# Mutations in a minibinder against an Oceanithermus DUF3234 protein

The target was a DUF3234 domain-containing protein from Oceanithermus.

Target sequence: MATDFFEAVWYVLTDPERAGEHLTLTAAEVKYALVWTSSKAALDFSREVSAARGMKVEPLHSWTLKDAFLTASEKLGATHLLIDYRPGSLQAAAAPITLARERIQHKPQNPRA

Starting binder sequence: SEPYIVIERRAPRYNEELGQDEDIYIDLVVRRDDETGEWYLFIMVAIRRGGHVELDLLPNQFEISEEEARRLIAEAQ

Structure prediction before any mutation:
């Protein structure tokens, strides 16, 4: 059964010396914030890209943490998420941050007692 | 397939126009496309200023022969 990306845990890379700072990637004049769907994928990226070496994998398991990450990403000028990017890949899924913000705020309704 | 970092360089410098220290990172990476069997060389450039790292994804992918790819990987060991 496939897990919806917006409900899954997001893994991101953060700079341990600059709390709240993270990676962006610019391609074709679009700036992306980078997100991985597994801790292994994020860790692999940090080992495969020398500029990311030493960055810490941080899980974002709640909409509140995801929202804070999206806000921080927008402050850095990002407009999109780039999902599961690997060095030199020509293919990776992307999502606008505005869509992601809407989708992560969907909450289950409380059952009536 | 998994990528191989075959060369990496880090060049600290002072950016006089911005009045900031920078680190420039250059990675040469080799990867095989498992669907086509073709080998590629990638150049990834990053600039770190303060706590932000920005990667540039340039059209800097070059097809190389398997022989050259294996040579580069062997030299990086």
């Amino acid at each position: 059964m496939a897990t919806d990306f917006f409900e899954a845990v997001w893994y991101v890379l953060t700079d341990p010396e600059r709390a709240g700072e993270h990676l962006t990637l610019t391609a074709a004049e679009v700036k992306y914030a980078l997100v991985w769907t597994s801790s292994k994928a994020a860790l692999d990226f940090s080992r495969e890209v020398s500029a990311a070496r030493g960055m810490k994998v941080e899980p974002l398991h709640s909409w509140t943490l995801k929202d804070a990450f999206l806000t921080a990403s927008e402050k850095l000028g990002a407009t999109h998420l780039l999902i599961d990017y690997r060095p030199g890949s020509l293919q990776a899924a992307a999502a606008p941050i505005t869509l992601a913000r809407e989708r992560i705020q969907h909450k289950p309704q409380n059952p009536r007692a | 397939s998994e990528p191989y970092i075959v060369i990496e360089r880090r060049a600290p410098r002072y950016n006089e126009e911005l009045g900031q220290d920078e680190d420039i990172y250059i990675d040469l990476v080799v990867r095989r496309d498992d669907e086509t069997g073709e080998w590629y060389l990638f150049i990834m450039v990053a600039i770190r200023r303060g706590g932000h790292v920005e990667l540039d994804l340039l059209p800097n992918q070059f097809e190389i022969s398997e022989e050259e790819a294996r040579r580069l990987i062997a030299e990086a060991q």

All structures and binding effects described here were computed, not measured.

## 1. H52N and L55A

With H52N and L55A, the binder's predicted hold on the target loosened. On the binder's fourth strand, H52 had hydrogen-bonded to target T24 and touched L76, while L55 had rested against target L25 and F45. The mutant could not be placed reliably, but alanine plausibly left that hydrophobic patch underfilled.

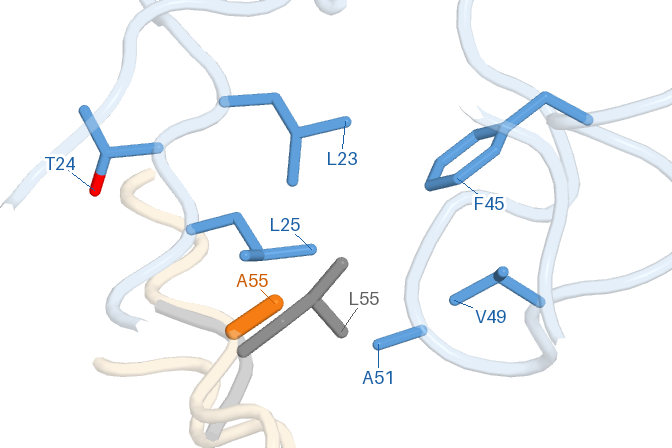
L55A near target L25 and F45, with the old side chain gray, the new one orange and target residues blue. Dashes in these pictures mark polar contacts in a single prediction; the text goes by what most predictions agree on, which may be fewer bonds.

## 2. R31L and D56S

Modeling suggested that, with R31L and D56S, the binder roughly retained its affinity, and neither mutation was kept. Binder R31 had hydrogen-bonded to the backbone of target P87 but lay near the like-charged R86, while binder D56 only grazed target T26. Removing arginine may have traded a bond for less repulsion, though the new geometry was uncertain.

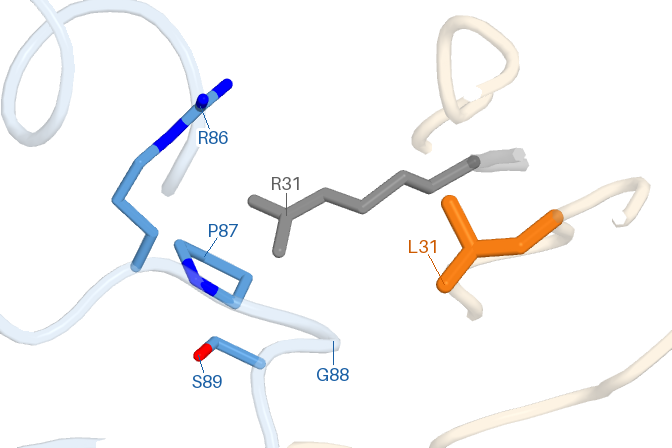
R31L beside target R86, P87 and G88.

## 3. V53L and L55M

The mutant carrying V53L and L55M was predicted to associate less readily than the starting design. Binder V53 had lain against target L23, and binder L55 against target L25 and F45. No dependable structure emerged, but since both replacements were hydrophobic, shape probably mattered too.

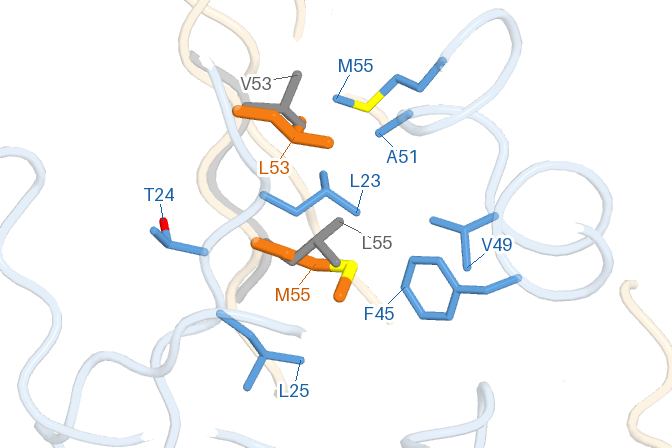
V53L and L55M among target L23, L25 and F45.

## 4. P3V

With P3V, the modeled hold tightened greatly, giving the best design so far. On the binder's first strand, valine kept proline's contact with target E48 and also reached P87. Binder I5 gained contact with target S50, while binder R31 left the repulsive target R86 and moved its hydrogen bond from P87 to G88. Valine suits a strand better than proline and may have helped this region settle.

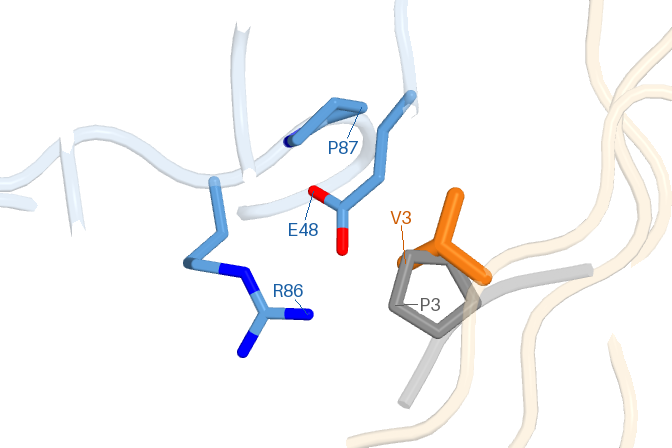
P3V near target E48, R86 and P87.

## 5. E54D

Modeling suggested that adding E54D to the P3V design cost much affinity. In that design, fourth-strand E54 had hydrogen-bonded to target T26 and formed a salt bridge with K31. Aspartate bonded to target T24 and T26 but lost the bridge, apparently having the charge without the reach. Binder G51 also lost its backbone bond to target H22.

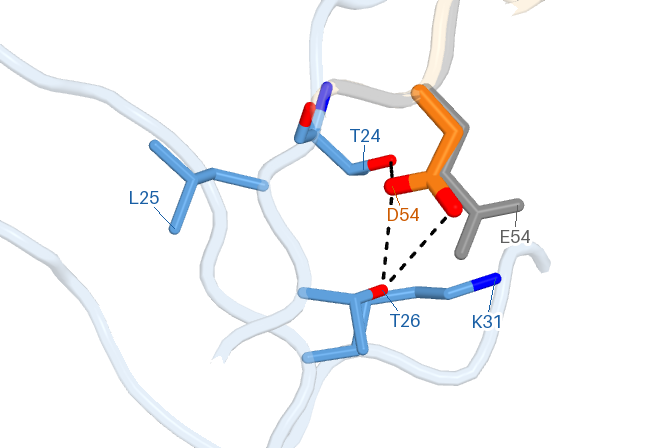
E54D beside target T24, T26 and K31.

## 6. I5A and R48W

The mutant with I5A and R48W was predicted to associate far less readily than the best design so far. Binder I5 had covered target E48, V49 and S50. Binder R48, although near target R18, had made a salt bridge with E21 and a hydrogen bond to the A51 backbone. Either lost packing or lost polar contacts could have been responsible, as the mutant's placement was unresolved.

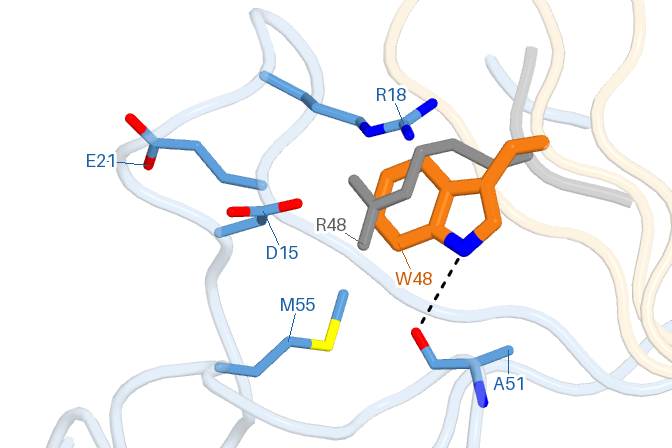
R48W near target R18, E21 and A51.

## 7. F42W

With F42W, the computed hold loosened sharply. On the binder's third strand, F42 had lain against target P87 and G88. Tryptophan instead met target G88, S89 and L90, while binder V3 and I5 lost some of their packing. The larger ring seemed to fit this loop poorly and disturb the first strand.

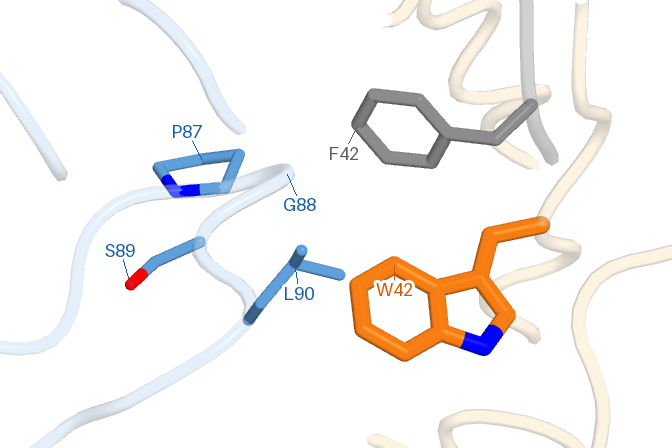
F42W against target P87, G88, S89 and L90.

## 8. V53K and D56I

Modeling suggested that, with V53K and D56I, the binder gained affinity, and both were carried forward with P3V. Lysine kept the backbone bonds to target H22 and T24, and exchanged valine's packing against L23 and M55 for contact with A51, including a hydrogen bond to its backbone. Binder R48 lost its bonds to target E21 and A51. Binder I56, like the aspartate, hardly met target T26, so lysine was the likelier contributor, although neither mutation was tested alone.

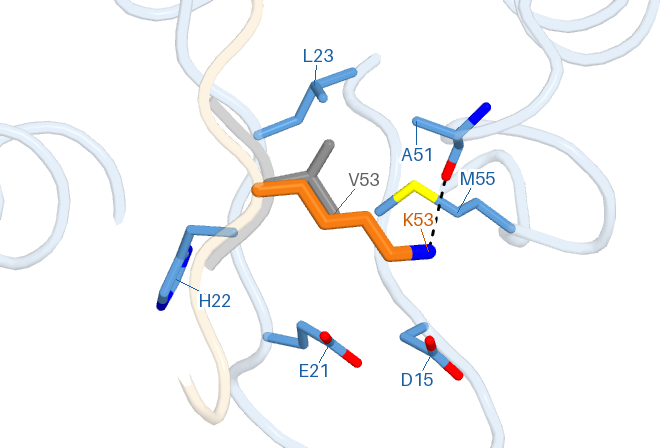
V53K among target H22, L23, A51 and M55.

## 9. S1V and E8T

The mutant bearing S1V and E8T was expected to associate much less readily than the best design so far. Binder S1 had hydrogen-bonded through its backbone to target R86, and binder E8 had formed a salt bridge with target R53. Neutral threonine could not supply that bridge, but no trustworthy structure was obtained, and either mutation may have mattered.

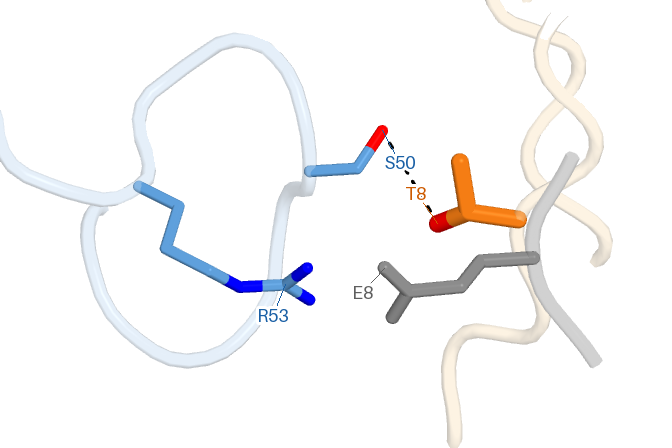
E8T near target S50 and R53.

## 10. Q61H

With Q61H, the predicted hold weakened. From a binder loop, Q61 had touched target G88 and hydrogen-bonded to its backbone. Histidine leaned on target L90 instead, which apparently did not repay the loss of the flexible amide's bond.

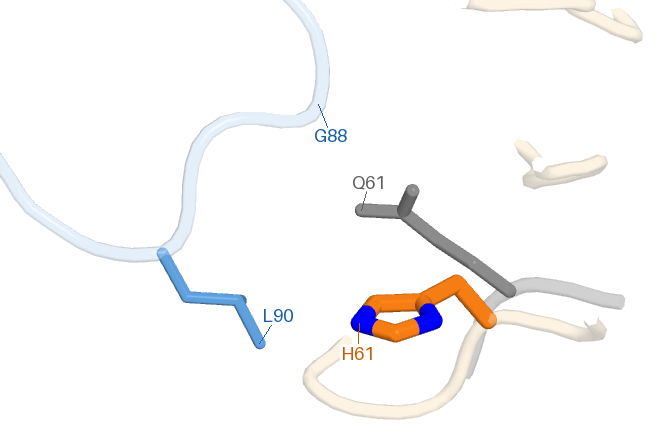
Q61H beside target G88 and L90.

## 11. L55I and L57F

Modeling indicated a large loss of affinity upon L55I and L57F. Both binder leucines had made backbone bonds to the target's strand, with L55 nestled among target L23, L25 and F45, and binder L57 against target A27. Branching near the backbone or added bulk may have upset this pairing, although the complex could not be modeled with confidence.

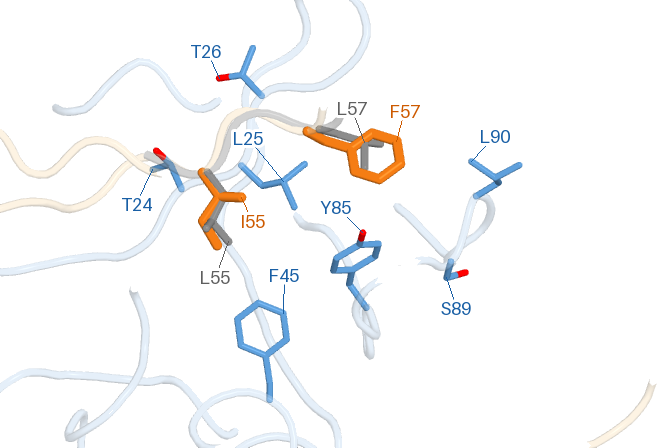
L55I and L57F near target L25, T26, F45 and Y85.

## 12. E8F and G51S

The mutant with E8F and G51S was predicted to associate far less readily than the best design so far. Phenylalanine removed the charge that had paired with target R53, while serine may have strained the binder loop where G51 had made a backbone bond to target H22. Without a reliable structure, both explanations remained tentative.

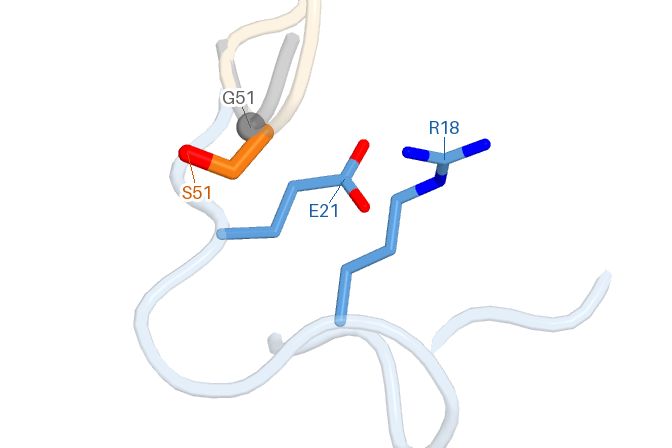
G51S near target R18 and E21.

## 13. F42T

With F42T, the modeled hold slackened greatly. Threonine only brushed target G88, where phenylalanine had covered both P87 and G88, and binder S1, I5 and Q61 also lost contacts. Together with F42W, this suggested that the site needed a side chain of about phenylalanine's size and shape.

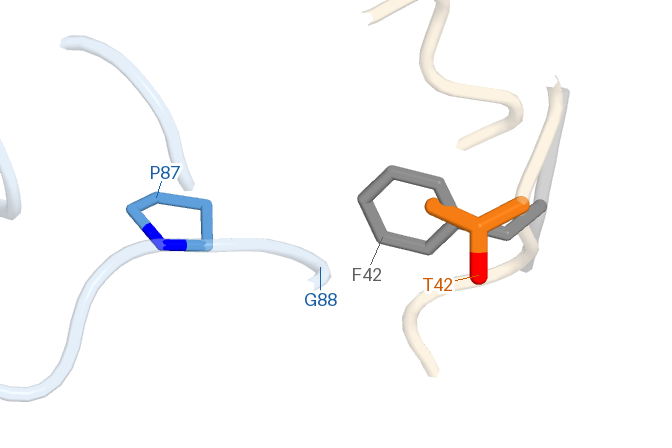
F42T beside target P87 and G88.

## 14. S1E

Modeling suggested that the binder lost much affinity upon S1E. The backbone bond from its first residue to target R86 disappeared, and glutamate found no lasting partner despite its complementary charge. This small change in contacts did not readily explain so large a loss.

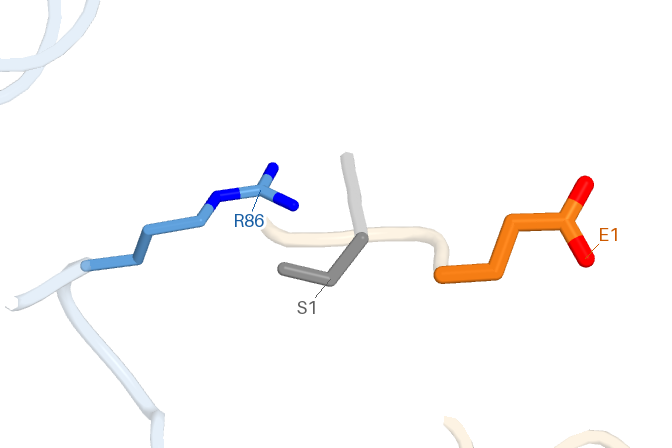
S1E near target R86.

## 15. I7E and M44Q

The mutant carrying I7E and M44Q was predicted to associate more readily and became the best design so far. On the binder's third strand, M44 had scarcely reached target V49, whereas glutamine hydrogen-bonded to the backbone of target E48. Binder position 7 made no stable target contact before or after. The new bond was a plausible cause, though the mutations were not separated.

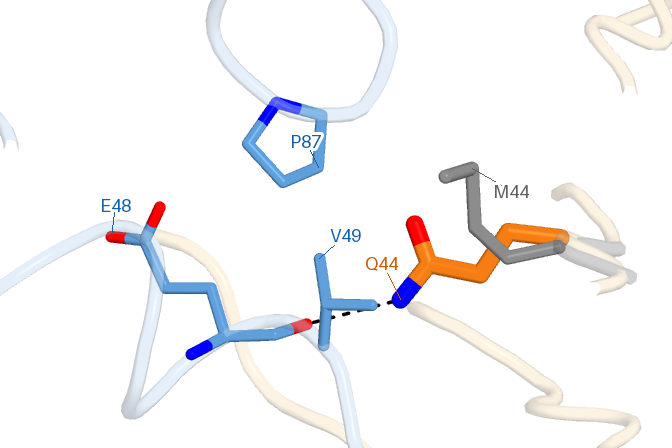
M44Q near target E48, V49 and P87.

## 16. A46Q and L57I

With A46Q and L57I, the computed hold became far looser. Binder A46 had just skimmed target A51, while binder L57 had bonded to the backbone of target T26 and touched A27. Glutamine may have crowded the interface, or isoleucine distorted the strand pairing, but the mutant's position was too uncertain to tell.

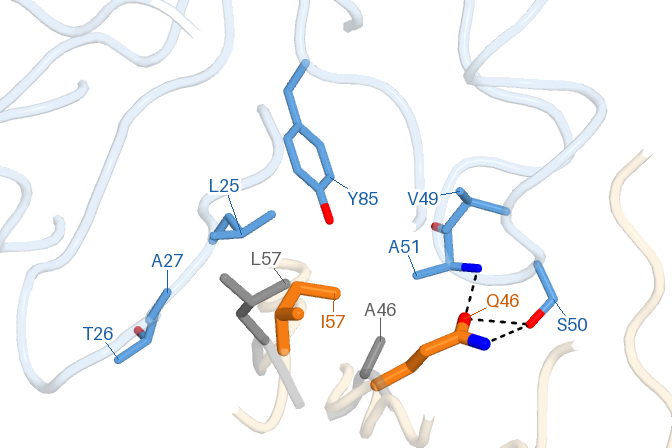
A46Q and L57I near target T26, A27 and A51.

## The best design and the target's preferences

The best design overall combined P3V, I7E, M44Q, V53K and D56I, and was predicted to bind far better than the start.

Final sequence: SEVYIVEERRAPRYNEELGQDEDIYIDLVVRRDDETGEWYLFIQVAIRRGGHKELILLPNQFEISEEEARRLIAEAQ

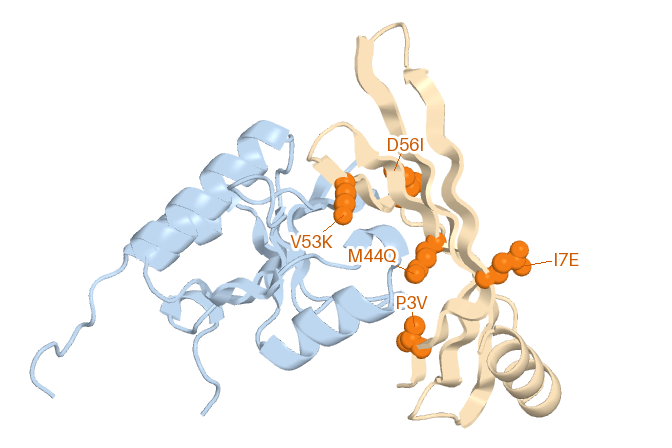
The final complex, with the target pale blue, the binder pale orange and side chains differing from the start as orange spheres.

The predictions favored a binder whose backbone at positions 53, 55 and 57 paired with target H22, T24 and T26. Along this stretch, they favored leucine at 55 against target L23, L25 and F45, leucine at 57 against target A27, histidine at 52 and lysine at 53, although these preferences came only from paired mutations. At binder position 54, glutamate was much preferred to the shorter aspartate.

Facing target E48 to R53 and the R86 to G88 loop, the predictions favored branched hydrophobic residues at binder positions 3 and 5, an acid at 8, phenylalanine at 42, and glutamines at 44 and 61 to hydrogen-bond with the target backbone. Of these, only positions 3, 42 and 61 were tested singly. The predictions argued against proline at 3, glutamate at 1, histidine at 61, a larger or much smaller side chain at 42 and, less certainly, added bulk at 46, 48 or 51.